Side-chain replacements in a nanobody against a DUF6228 family protein

The target was a DUF6228 family protein from Variovorax paradoxus.

Target sequence: MGEFVVTSEREAKLRFHSRRYQRQGSLVSYDVTLEGHRFSATARVGNSELGTSPVVLFNQMVAEPSGWEGEKSWAALDGEMSMAATTDSLGHVNLEVNLDPRDGPPEWYVRLTMVLEVGSLEQLAAKAGAFFGQQEVRP

Starting nanobody, numbered sequentially along its chain: QVQLQESGGGLVQPGGSLRLSCAASGDTSGIFEVGWYRQSPGKQRELVATIINDILEIHVYSVKGRFTISRENAKNAWYLQMNSLKPEDTGVYYCHAEDEDDNESWGQGTQVTVSS

Structure prediction before any mutation:
Amino acid sequence: MGEFVVTSEREAKLRFHSRRYQRQGSLVSYDVTLEGHRFSATARVGNSELGTSPVVLFNQMVAEPSGWEGEKSWAALDGEMSMAATTDSLGHVNLEVNLDPRDGPPEWYVRLTMVLEVGSLEQLAAKAGAFFGQQEVRP
Amino acid sequence: QVQLQESGGGLVQPGGSLRLSCAASGDTSGIFEVGWYRQSPGKQRELVATIINDILEIHVYSVKGRFTISRENAKNAWYLQMNSLKPEDTGVYYCHAEDEDDNESWGQGTQVTVSS
């Protein structure tokens, strides 16, 4: 059961799960679910060899524990998911998560606002690294 | 039961902005969803944007990047900020609310007309 979960102080969860691999063991895609009280939205996110994974954003945030000016961001190569993070003076990180599914006719777009504590970022970056660094090994 | 009253509609040129307001009265303690629907002439009412638990925004794709839902903390009021308006946005805009007991309420609607 490999998943990576980011939990907001306000009940919402961001879950990365259902990794899919090529026969050669390269990660091809995964699912992202935004969920909370009486809502759930799921989109498939591609893992392009030319792009980056969400771990880049978490590592950038950990590198500046005192906060940063403006916005740090990450986006999937085709734009089906993106994240943007800002800080406040109270040690909070405001994480905006956007899902814009690309596996059909464009019908909906969702944005989830999450608040994280700066003190949790090292653990989140480690968990992100474990999830996105894992490679399926075939005999 | 919740009563909803919209305001802020009007006539605006393409590219302009409007801010719609939805004021709620009555028993508002259980509201978990507030959203905006619109009805264009000859078409069915369609979702425009909604917000669930004040943290999850859902938008139809046609308004992506142009419309934003917000709430004024000191009031039982929700807003739809509409920017970069297009003639296709013309219609009657309805506020909708749903509570934890699945009771729905609708406003009477406010006209938005985007015309040069």

Nothing here was measured in the laboratory; all structures and effects on binding were predicted by computation.

1. The first mutant carried E100H in the nanobody's CDR3. The original glutamate formed a salt bridge with target R38 and hydrogen bonds to target H37 and the R38 backbone. The calculation disfavored the replacement, so the starting design remained the parent. Histidine only grazed these residues, and although binder E98 picked up a salt bridge to R38, that apparently could not make up for the lost carboxylate.

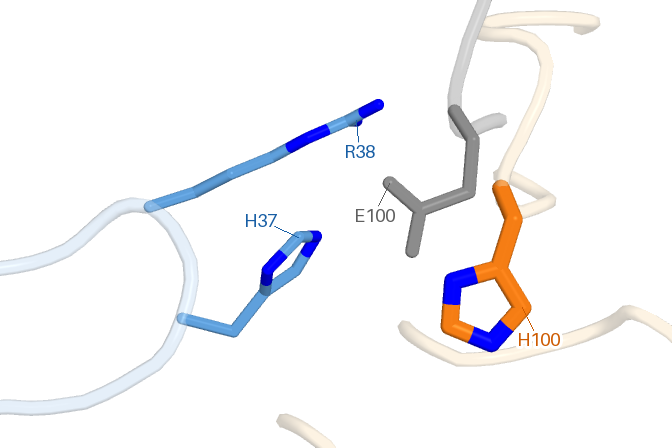
E100H beside target H37 and R38, with the old side chain in gray, the new one in orange and target residues in blue. Only one of the repeated predictions is pictured each time, with dashes for its possible hydrogen bonds; the description keeps to bonds found in a majority of the models.

2. In CDR2, I58L replaced an isoleucine that rested against target V110. This change was expected to help, and the mutant became the parent. Leucine kept the V110 contact and also reached target W108. Its branch point lies one carbon farther from the backbone, which probably let it cover more of this hydrophobic patch.

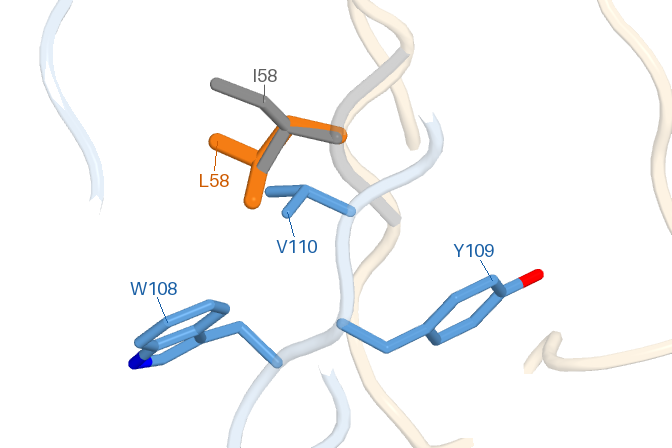
I58L with target W108, Y109 and V110.

3. E57L removed a glutamate that made a salt bridge and a backbone-to-backbone hydrogen bond with target R111. The calculation favored it, and L57 was carried forward. The backbone bond survived the loss of the salt bridge, while binder L56 gained contact with target V110 and binder I55 lost contact with target R10. Exposed ion pairs often contribute little because water competes for both partners, so a nonpolar residue may have suited this strand better.

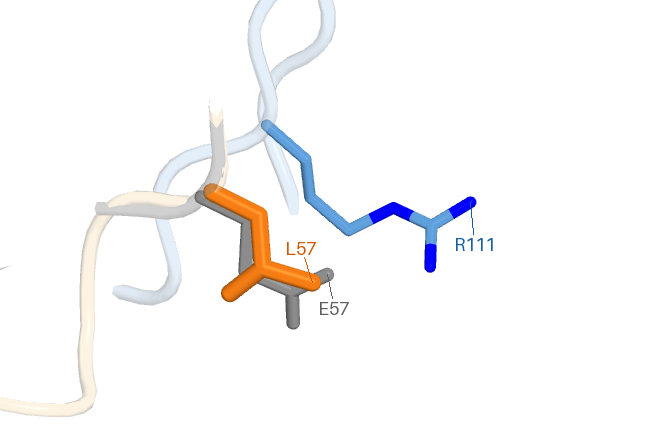
E57L opposite target R111.

4. I55A shortened a CDR2 residue that lay against target F39 and L112 and shared a backbone hydrogen bond with target T113. The replacement was expected to hurt and was dropped. Alanine preserved the hydrogen bond but reached neither hydrophobic side chain. That loss likely outweighed a new contact between binder Y61 and target W108.

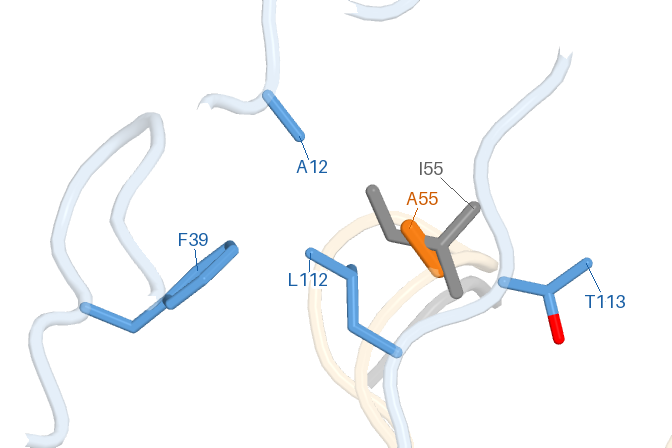
I55A among target A12, F39, L112 and T113.

5. Next, L56Y put an aromatic ring in place of a leucine that touched target F39, V110 and L112. This mutant was disfavored, and the parent kept L56. Tyrosine still met F39 and L112, leaned on target G36 and hydrogen-bonded to the backbone of target E35 and G36. However, binder I55 lost its F39 contact and T113 bond, and binder L58 left target W108, suggesting that the larger ring displaced its neighbors.

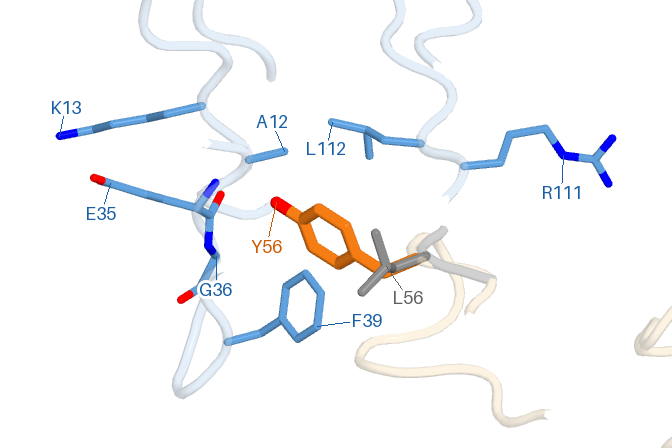
L56Y with nearby target residues, including E35, G36, F39 and L112.

6. L58V trimmed the leucine that spanned target W108 and V110. The calculation disfavored the smaller residue, so leucine stayed. Like the original isoleucine, valine touched V110 alone. Both branch close to the backbone, which supported the inference that reaching W108 gave leucine its advantage.

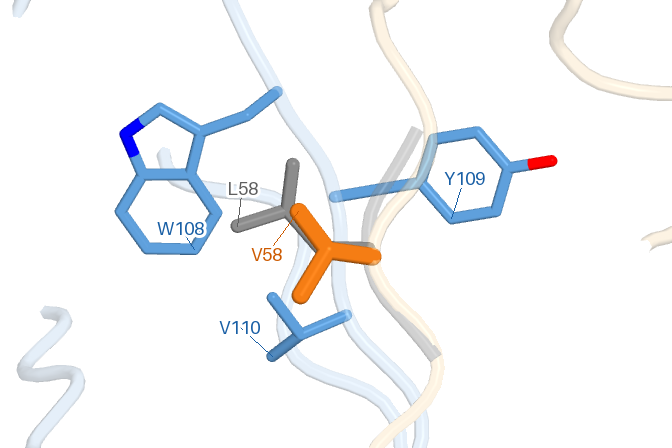
L58V with target W108, Y109 and V110.

7. This mutant combined F32W in CDR1 with L57Y. F32 lay against target R38, while L57 met target R111 through its backbone. Together the replacements were expected to help, and both entered the parent. W32 maintained the R38 contact, and Y57 added side-chain packing against R111 to the backbone bond. Aromatic rings often sit well against arginine, a plausible source of the gain, though neither replacement could be credited separately.

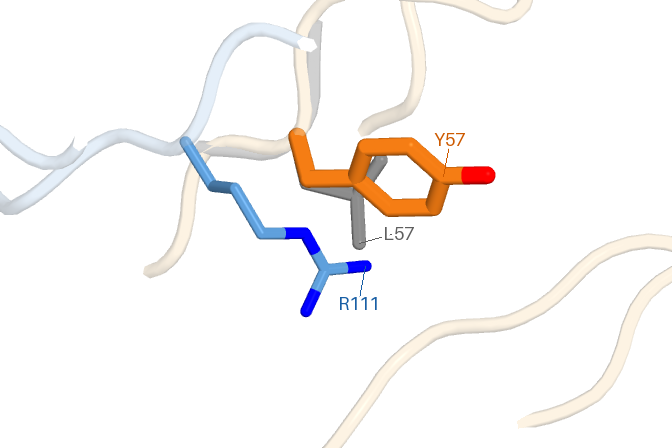
L57Y opposite target R111.

8. I55K introduced a positive charge where isoleucine had nestled against target F39 and L112. The calculation strongly disfavored it, and the parent was unchanged. Lysine kept the backbone bond to target T113 but abandoned the hydrophobic pair, instead touching target R10 and hydrogen-bonding to its backbone. As with alanine, lost packing was the likely cost, perhaps compounded by placing a cation near an arginine.

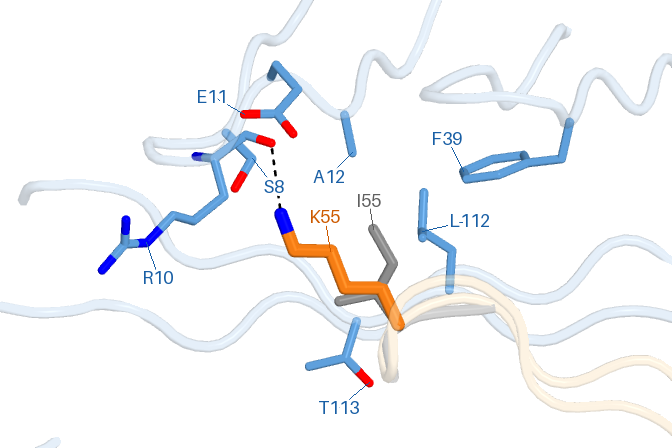
I55K with nearby target residues, including R10, F39, L112 and T113.

9. N53S altered a CDR2 asparagine that touched target H37 and hydrogen-bonded to its backbone. Predicted binding was essentially unchanged, and N53 was retained. Serine made the hydrogen bond without the packing, which suggested that the bond was the more useful interaction.

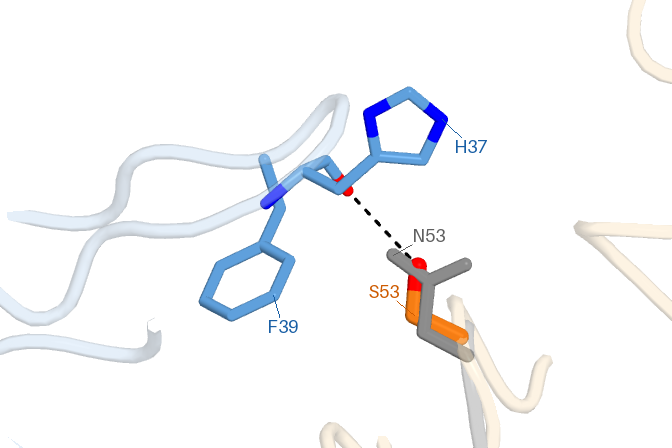
N53S near target H37 and F39.

10. At the same position, N53D exchanged the amide bonded to the backbone of target H37 for a carboxylate. This was expected to hurt and was not adopted. Aspartate only brushed target H37, R38 and F39, and binder E100 lost its hold on H37 and the R38 backbone. Unlike asparagine and serine, a charged aspartate side chain cannot donate a hydrogen bond, which probably explained the difference; it may also have repelled E100.

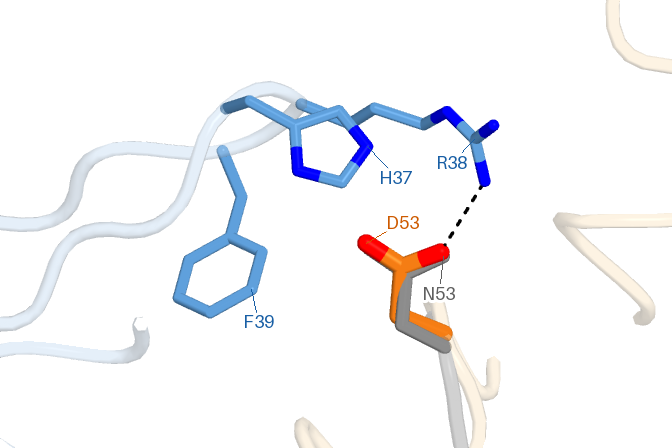
N53D near target H37, R38 and F39.

11. T28I and Y57L were made together. T28, in CDR1, had no lasting contact with the target, whereas Y57 lay along target R111. The calculation showed no clear preference, so the parent stood. I28 also made no lasting contact, and L57 kept only the backbone bond. The tyrosine ring therefore seemed dispensable here, unless T28I had compensated for it.

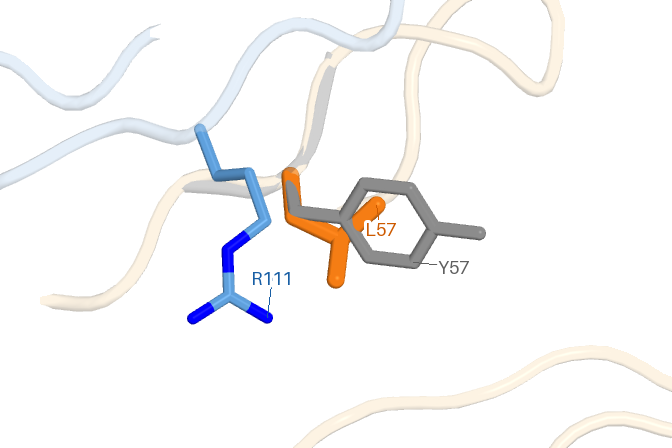
Y57L opposite target R111.

12. Another double mutant paired L56I with H59I. L56 touched target F39 and L112, while H59 rested on target Y109 and shared a backbone hydrogen bond with it. The pair was expected to hurt substantially and was discarded. I59 preserved the Y109 interactions, but I56 lost L112, binder I55 lost F39, and binder E100 parted from target H37. Branching near the backbone at position 56 may have upset the hydrophobic cluster, although a cost from H59I could not be excluded.

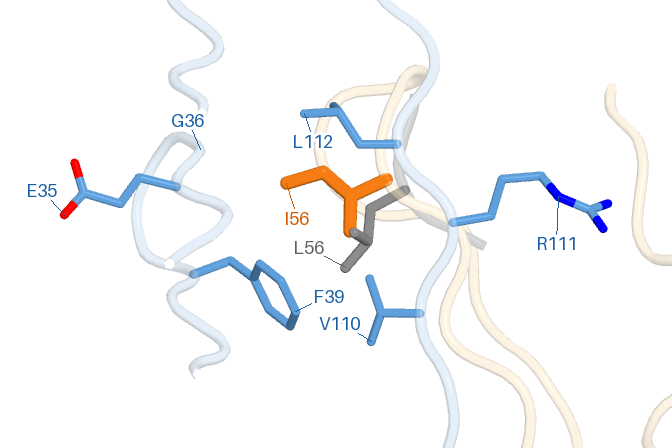
L56I with nearby target residues, including F39, V110 and L112.

13. T28I was then made alone, at the threonine that lacked a steady partner on the target. It was neutral in the calculation and was not kept. Isoleucine found no partner either, making it unlikely that this replacement had masked a cost of Y57L in mutant 11.

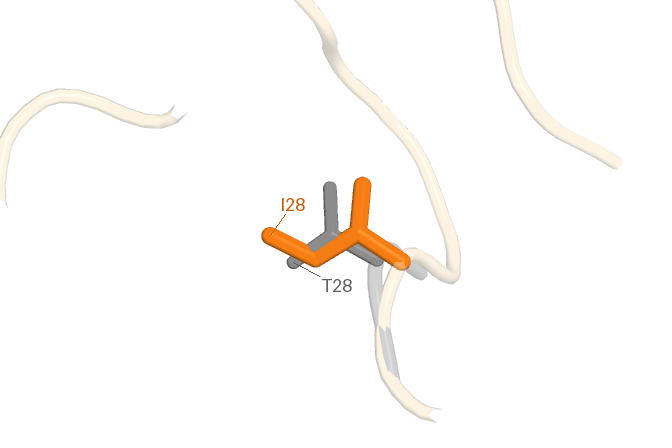
T28I, with no target residue close enough to be drawn.

14. Y57Q substituted a flexible polar side chain for the ring lying against target R111. Glutamine was disfavored, and tyrosine stayed. The backbone bond persisted, but the packing disappeared. Because leucine had also lacked that packing without an evident penalty, the contacts alone did not explain the result. The position seemed to prefer hydrophobic or aromatic residues to glutamine or glutamate.

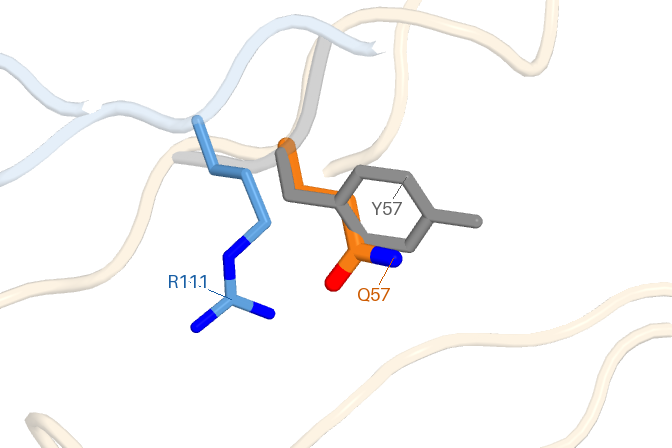
Y57Q opposite target R111.

15. In CDR3, D102S removed an aspartate that formed a salt bridge with target R38. The change was expected to hurt, so the parent retained D102. Serine made no persistent target contact, and binder E100 no longer packed against target H37. In contrast to the ion pair at position 57, this one appeared worth keeping.

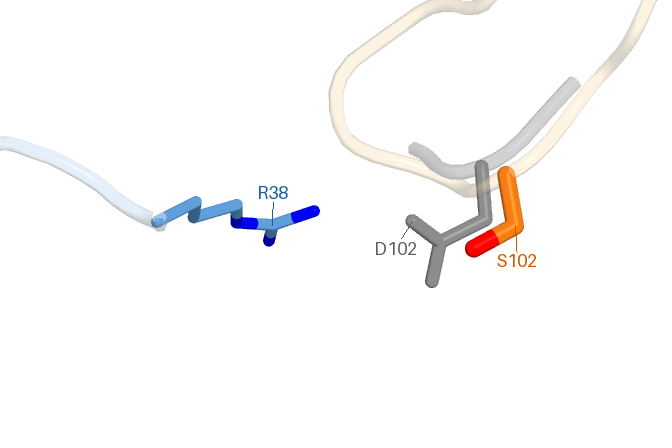
D102S beside target R38.

16. W32F was combined with N53S. In the parent, W32 touched target R38, and N53 lay against target H37 while bonding to its backbone. The mutant was expected neither to help nor to hurt, and it was set aside. F32 still met R38, and S53 kept the hydrogen bond but not the packing. Since N53S alone had been neutral, tryptophan seemed to offer little over phenylalanine while Y57 was present.

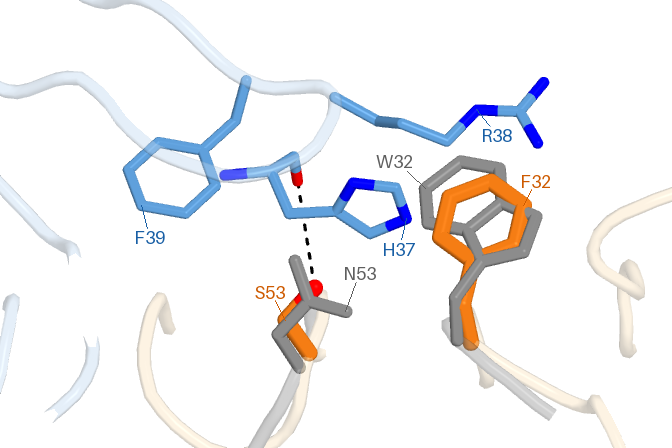
N53S and W32F with target H37, R38 and F39.

17. W32F and L58I restored two starting residues, replacing the tryptophan on target R38 and the leucine on target W108 and V110. This combination was heavily disfavored, and the parent was kept. F32 touched target H37 as well as R38, but I58 lost W108 and binder E100 lost its packing against H37. Mutants 2, 6 and 16 pointed to position 58 as the likelier cause, although the replacements may have reinforced each other.

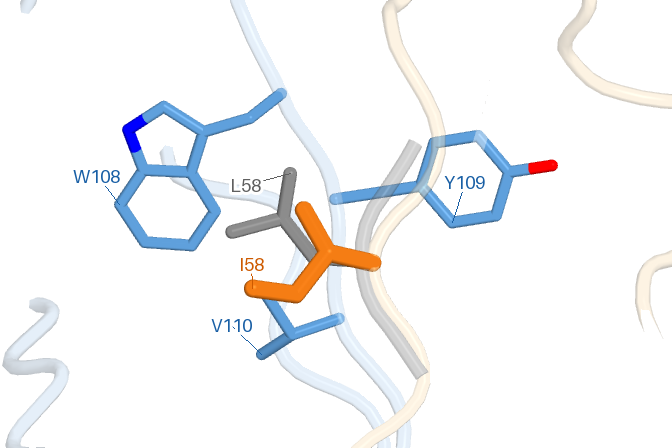
L58I with target W108, Y109 and V110.

The best design was mutant 7, which differed from the start by F32W, E57Y and I58L. The calculation favored it over the starting nanobody by a large margin and modelled its interface with confidence.

Final sequence: QVQLQESGGGLVQPGGSLRLSCAASGDTSGIWEVGWYRQSPGKQRELVATIINDILYLHVYSVKGRFTISRENAKNAWYLQMNSLKPEDTGVYYCHAEDEDDNESWGQGTQVTVSS

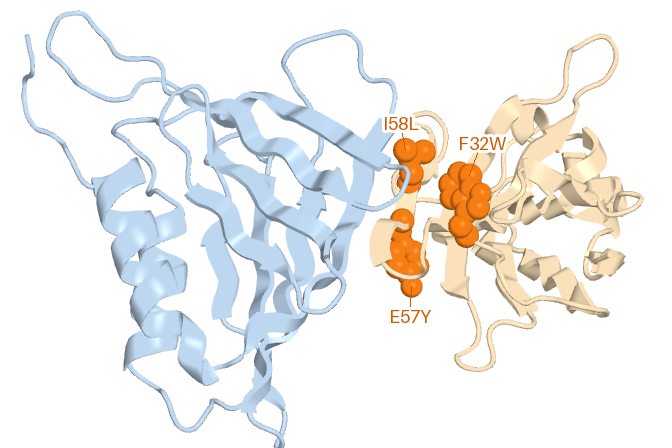
The final complex, with the target in pale blue, the binder in pale orange and the side chains changed by F32W, E57Y and I58L as orange spheres.

Overall, the predictions favored a binder that paired its backbone with the target segment from E107 to T113, through binder positions 55, 57, 59 and 61, and added closely fitted hydrophobic side chains. Binder I55 and L56 covered target F39 and L112, while L58 reached both target W108 and V110. Opposite target R111, tyrosine or leucine was preferred at position 57. Binder I52 on target F39, Y61 on target P106 and the salt bridge from K64 to target D100 also belonged to the modelled interface, but were never varied.

Around target H37 and R38, the predictions favored acidic residues at binder positions 100 and 102 and a hydrogen-bond donor, asparagine or serine, at 53. Either tryptophan or phenylalanine appeared to serve at 32. The choices to avoid, according to the calculation, were aspartate at 53, alanine or lysine at 55, tyrosine at 56, isoleucine at 56 and 59 together, glutamate or glutamine at 57, and isoleucine or valine at 58.